Side-chain swaps in a minibinder against a rhodanese domain-containing protein

The surface that the minibinder covered on its target, a rhodanese domain-containing protein, was a largely polar patch of short helices and loops, set with lysines, acidic residues, serines and a threonine. The binder faced it mainly with its second and third helices. All structures were computed, and each swap's effect was inferred from a prediction rather than measured.

Target sequence: MTKVISTESEQIHTMDANQIAHYKRKLQYEIDSWDLTQAIQQKENIVVIDARSAEAYKREHIPGAVNFSYKTINKDSAQSRLNYDTLYVTYCDGIGCNASTKGALKLAELGYKVKELIGGIDWWKRDQYPTNLESLQNIGPNNSCGCD

Starting binder: GKKEIEKEKEKLRKQMVKITEEIMKEVKGKDLDMAHFLQTAADILKKGKTTGETLIENLEDFFGDPDWHPTEEIKKKVKKIAKKAKKLAKLEAQ

Backbone model:
Amino acid sequence: MTKVISTESEQIHTMDANQIAHYKRKLQYEIDSWDLTQAIQQKENIVVIDARSAEAYKREHIPGAVNFSYKTINKDSAQSRLNYDTLYVTYCDGIGCNASTKGALKLAELGYKVKELIGGIDWWKRDQYPTNLESLQNIGPNNSCGCD
Amino acid sequence: GKKEIEKEKEKLRKQMVKITEEIMKEVKGKDLDMAHFLQTAADILKKGKTTGETLIENLEDFFGDPDWHPTEEIKKKVKKIAKKAKKLAKLEAQ
């Protein structure tokens, strides 16, 4: 007849839905430098936002990026400068800088599509992608990072 | 009536623009993010495309940043704008 099923605990190797959702969100809301360059090259409807201070942007920024400091993002400024059909990619300096995250949060709260560039401009430069530099004449006193 | 309320709203907007422009002159070239914030605020106020409530939120968000250290003169002018924005919001609620 039927065998008695053991009462010993089963070893369960189940998916943790919270952990899976965490990594899916990272893949969904972050983009690396290579993927960003491919999207731009393919003329996708994407705009790179430098969320740092205007001073940091003037010194050096990713080519084609527009400066929209996280401090200046609000309902009025976003409505005057942005549109809902575009994907925005925010960046700041990189590790230790949260201006990109603060900017991305503000944009997301206002209903815009946004991702963050992994590693910011620091990693962009480490991967040897080009940047736009201000002339040496304009590289003056310390221009603080726009991240807090 | 309604005509007098609209006149008062427009007076408040013009006063806020003037104060905003005064602050922009003080910070020109010294704090580009503040200059950009204030220019946007002035432009939107001139067009009548913001509300008093939205303006209060924008001011609190920008000037509430703990890393921002304005001069006392700028603080006083920001307080004047905030007071006028509160008046505007009250008129808009009527």

Each round was compared with the reference, the best design up to that point. The first swap, D31H, replaced binder Asp31, a loop residue that grazed target Glu55. The predicted outcome was a loss of affinity. The variant could not be placed reliably, and so faint a contact did not explain the loss.

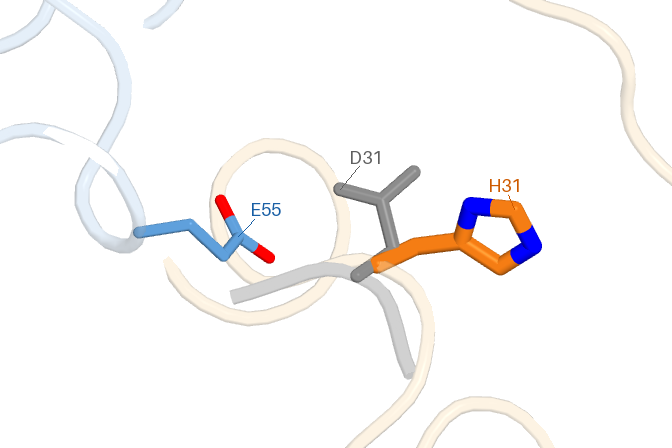
D31H overlaid on the reference pose near target Glu55, with the old side chain gray, the new one orange and target residues blue. Throughout, dashed lines are the polar contacts of just the one model drawn; only those that persist from model to model count as bonds in the text.

Round two combined D33Y and I44Q in helix 2. Binder Asp33 had rested on target Ser53 and hydrogen-bonded to Ser69 and the Ala54 backbone, while binder Ile44 lay against target Asp76. With both swaps, the complex was predicted to be weaker. No dependable pose emerged, and neither swap could be blamed individually.

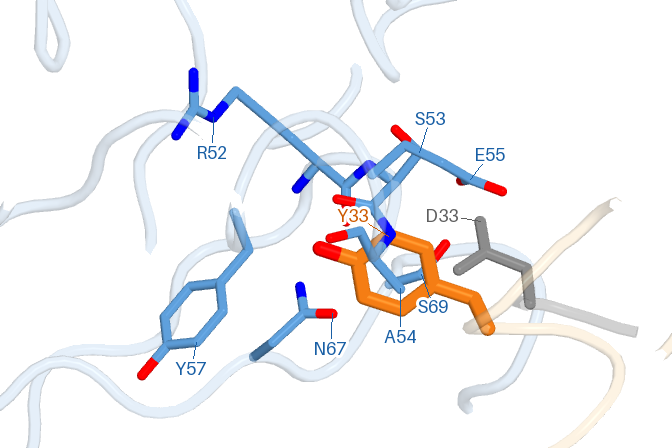
D33Y overlaid on the reference pose, with target Ser53, Ala54, Glu55 and Ser69.

Round three, D65R, reversed the charge of a binder loop residue that brushed target Tyr70 and Lys71. Following the swap, the modelled complex showed impaired binding. Its geometry was uncertain, although an arginine might have been repelled by the target lysine.

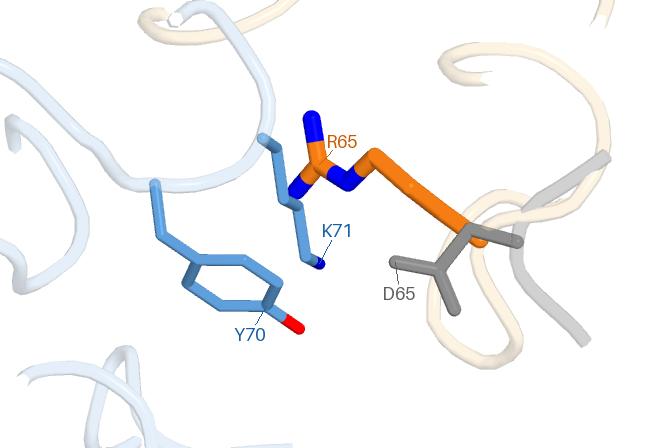
D65R overlaid on the reference pose beside target Tyr70 and Lys71.

Round four paired L32M with F62L. Binder Leu32, in helix 2, had leaned on target Ala54 and Glu55, and binder Phe62, in helix 3, on target Lys71 and Thr72. The prediction was for lower affinity. Both positions stayed hydrophobic, so shape may have mattered, but the pose was unreliable and the two effects were inseparable.

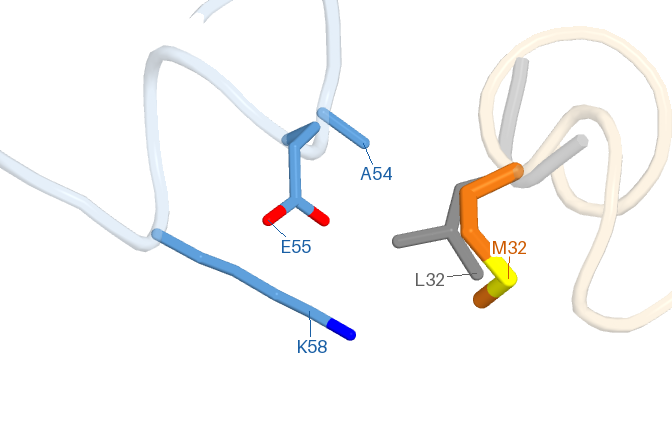
L32M with target Ala54, Glu55 and Lys58.

Round five, W68V, shrank a binder loop tryptophan that had no consistent contact with the target. The complex was predicted to be far tighter, and this variant became the reference. Val68 only grazed target Lys71, but binder Asp33 now packed against that lysine and formed a salt bridge with it. Removing the bulky ring probably helped indirectly, by letting these opposite charges meet.

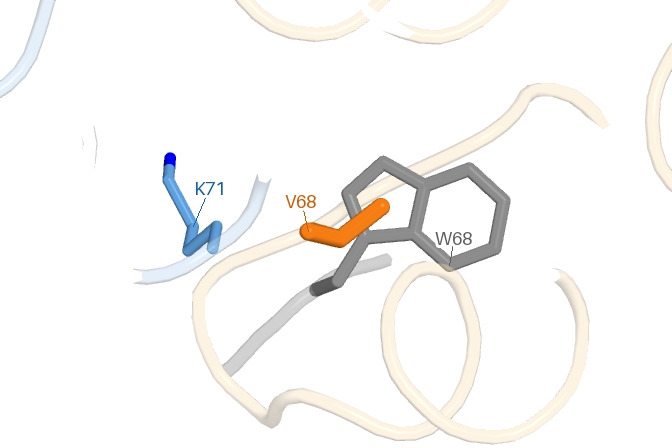
W68V beside target Lys71.

In round six, F62E put an acid in place of the binder ring lying on target Lys71 and Thr72. Predicted binding was severely impaired, and no trustworthy pose remained. A lysine offers a hydrocarbon stem as well as a charged tip, and this position seemed to need nonpolar packing against the stem.

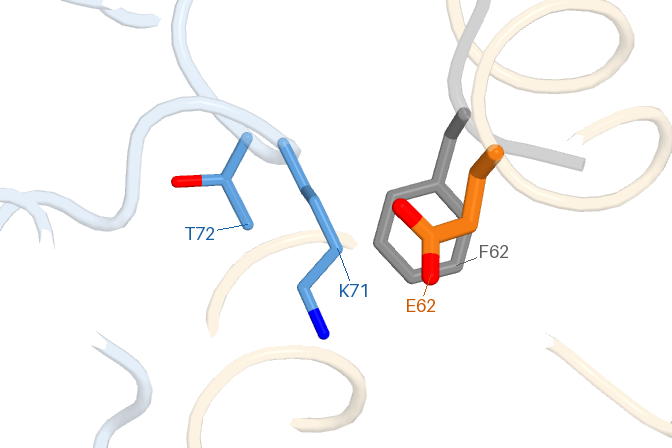
F62E overlaid on the reference pose at target Lys71 and Thr72.

Round seven introduced L32E, where the binder leucine had covered target Ala54 and Glu55 and made a backbone hydrogen bond to the latter. Predicted affinity was essentially unchanged, and the reference stood. Glu32 only skimmed target Ala54 and Lys58, and binder Asp33 lost its bond to target Ser69. The leucine's packing apparently contributed little.

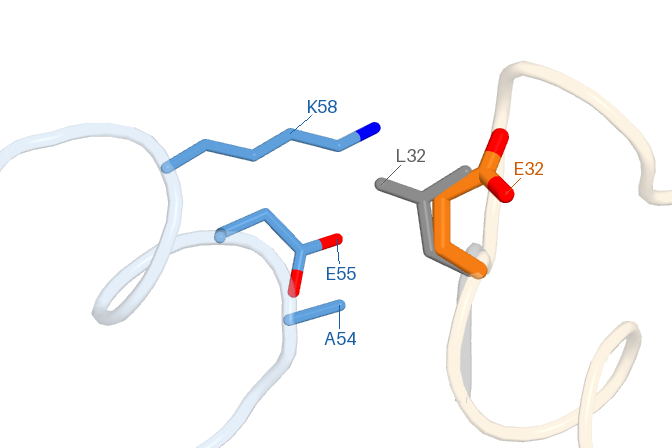
L32E with target Ala54, Glu55 and Lys58.

Round eight, D33S, shortened the binder aspartate that held target Lys71, Ser69 and the Ala54 backbone. With serine there, the computed complex was far weaker and had no settled arrangement. A neutral hydroxyl presumably could not replace a carboxylate that both accepted hydrogen bonds and paired with a charge.

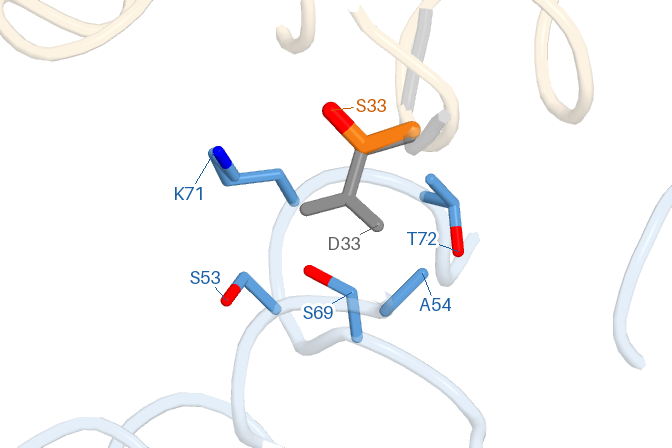
D33S overlaid on the reference pose among target Ser53, Ala54, Ser69 and Lys71.

In round nine, I44A trimmed the helix 2 isoleucine resting against target Asp76. The modelled complex showed improved binding, and the swap was carried forward. Ala44 still met target Asp76, now joined by binder Thr40. Binder Thr54 regained its starting contact with target Lys75, while binder Phe62 left target Thr72. A smaller side chain may have let the helix settle around the aspartate.

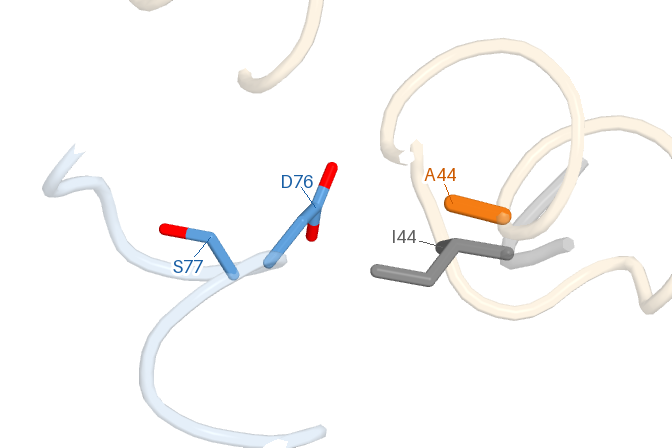
I44A beside target Asp76 and Ser77.

Round ten combined M24K and H36E. Binder Met24, in helix 1, had no lasting target contact, and His36, in helix 2, lightly touched target Ala54. The predicted outcome was a gain of affinity, and both swaps entered the reference. Glu36 formed a salt bridge with target Arg81, binder Leu32 reached target Lys58, and Lys24 found no steady partner. The new charge pair was a plausible cause, but neither swap was tested alone.

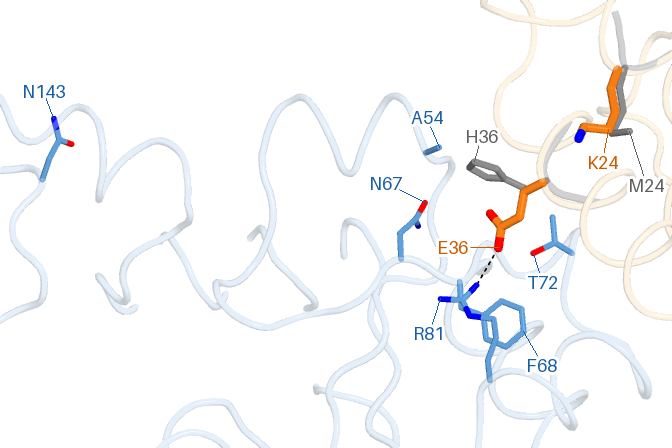
H36E and M24K, with target residues including Ala54, Thr72 and Arg81.

Round eleven, D33G, removed the binder side chain that linked target Ala54, Ser69 and Lys71. The complex was predicted to be much weaker. Gly33 made only a glancing contact with target Thr72, and binder Leu32 lost its backbone bond to target Glu55 and its packing against Lys58. The aspartate therefore appeared to position its neighbour too, and glycine may also have loosened the helix.

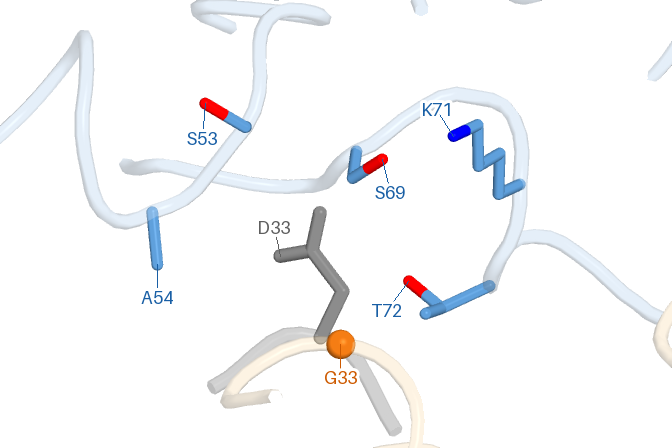
D33G among target Ser53, Ala54, Ser69, Lys71 and Thr72.

Round twelve applied F62E to the current reference, in which the binder ring packed only against target Lys71. Computed binding was again greatly impaired, with no reliable placement. Even this reduced contact seemed to matter, unless the ring was chiefly supporting the binder's own fold.

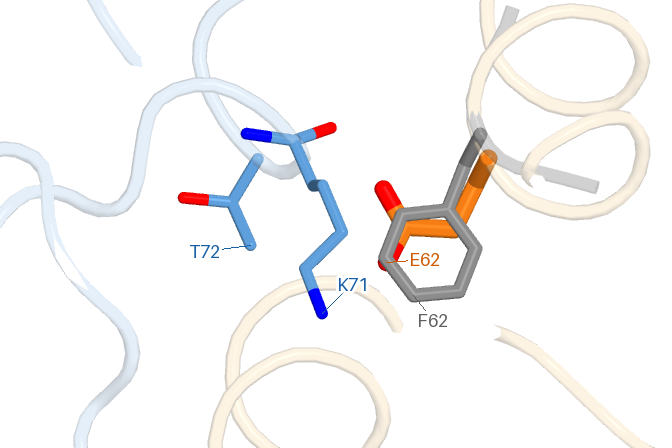
F62E overlaid on the reference pose near target Lys71 and Thr72.

Round thirteen, F37H, changed a helix 2 phenylalanine in marginal contact with target Thr72 and Asn74. The prediction was a large loss of affinity. His37 kept both light contacts, but binder Asp33 no longer packed against target Lys71. The larger, nonpolar ring may have braced the interface, since its direct contacts hardly accounted for the effect.

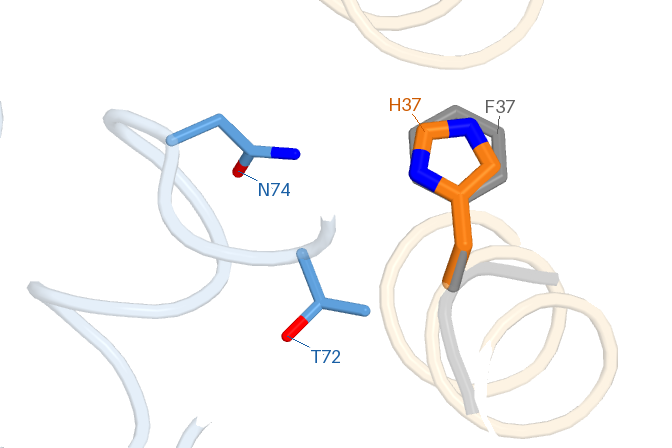
F37H beside target Thr72 and Asn74.

Round fourteen returned to D33S, with the binder aspartate still bonded to target Ala54, Ser69 and Lys71. Once more the modelled complex was far weaker. Ser33 merely brushed target Ser69, Lys71 and Thr72. Binder Glu36 gained packing against target Thr72, but binder Leu32 lost the same contacts as with glycine. That shared pattern pointed to the missing carboxylate as the likely cause.

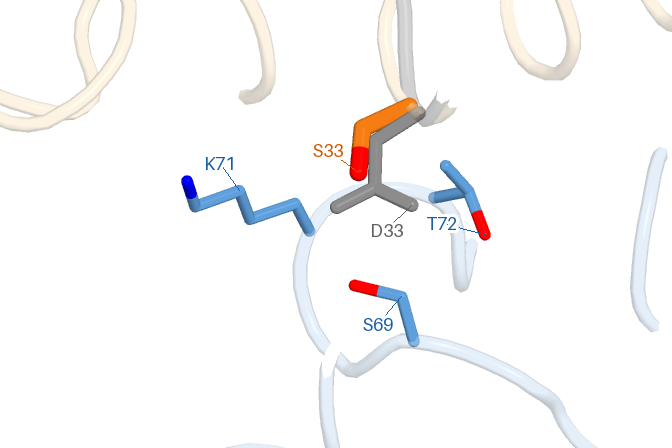
D33S near target Ser69, Lys71 and Thr72, with the earlier binder overlaid on the new pose.

In round fifteen, D61M replaced the helix 3 aspartate that formed a salt bridge with target Lys106. Following the swap, predicted binding was impaired. Met61 lay against the same lysine, but nonpolar contact apparently did not repay the lost charge pairing.

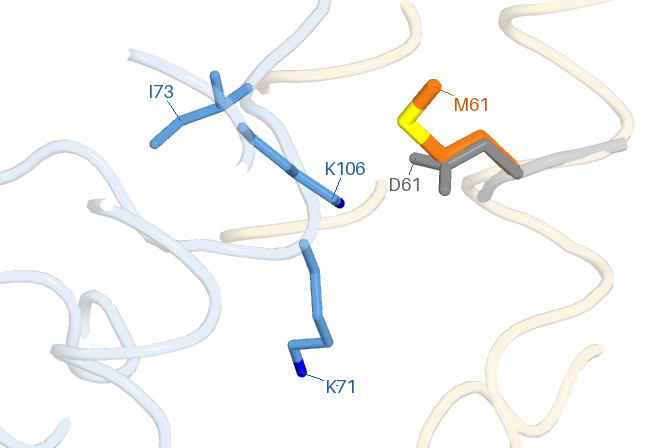
D61M with target Lys71, Ile73 and Lys106.

Round sixteen revisited L32E, now that the binder leucine touched target Lys58 as well as Ala54 and Glu55. No appreciable change in affinity was predicted, and leucine was retained. Glu32 barely reached target Ala54, again suggesting that this packing was dispensable.

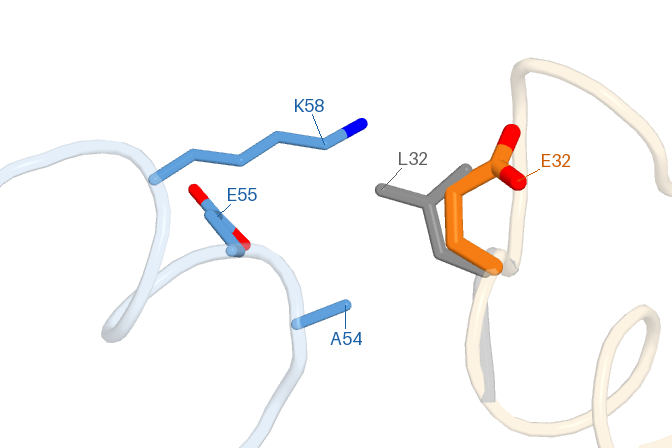
L32E near target Ala54, Glu55 and Lys58.

Round seventeen joined T54W and N58H in helix 3. Binder Thr54 had rested on target Lys75, while binder Asn58 lay against target Asn74 and hydrogen-bonded to Asp76. With the pair introduced, the complex was predicted to be far weaker, and its arrangement was unresolved. The larger rings may have crowded the surface or broken the hydrogen bond, though their separate effects were unknown.

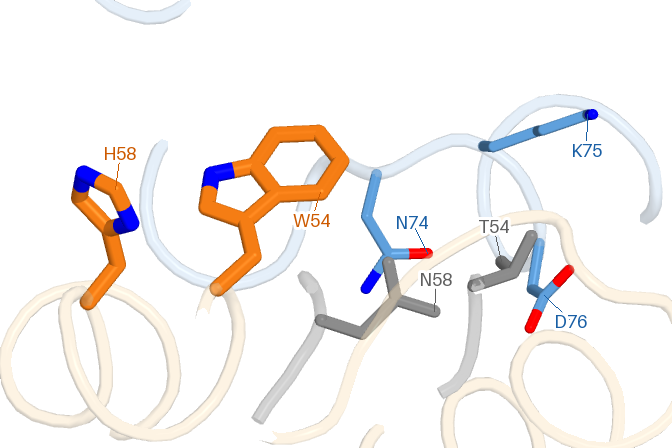
T54W and N58H overlaid on the reference pose at target Asn74, Lys75 and Asp76.

The best design overall was that of round ten, which carried M24K, H36E, I44A and W68V. It had a confidently modelled interface and ranked far above the start in predicted binding.

Final binder: GKKEIEKEKEKLRKQMVKITEEIKKEVKGKDLDMAEFLQTAADALKKGKTTGETLIENLEDFFGDPDVHPTEEIKKKVKKIAKKAKKLAKLEAQ

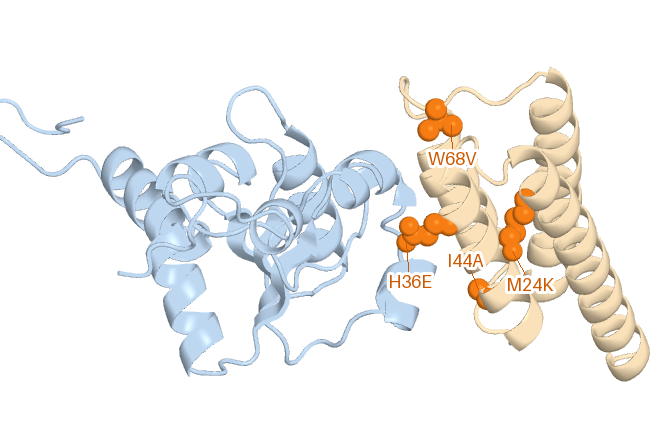
The final complex, with the target pale blue, the binder pale orange and side chains that differ from the start as orange spheres.

Taken together, the predictions favoured a binder organised around target Lys71, with Asp33 supplying a salt bridge and nearby hydrogen bonds, Phe62 supplying nonpolar packing, and Phe37 probably lending support. They also favoured acids opposite the target's other basic residues: binder Asp61 at Lys106 and, less certainly, binder Glu36 at Arg81. Along target Asn74 to Ser77, the preferred binder presented compact side chains, namely Thr40, Ala44, Thr50, Thr54 and Asn58, although only position 44 was varied alone. Valine was much preferred to tryptophan at binder position 68, whereas position 32 accepted leucine or glutamate. The changes to avoid in the binder were removing the carboxylate at 33 or 61, making 37 or 62 polar, enlarging 54 and 58 together, and replacing loop Asp31 with histidine or Asp65 with arginine.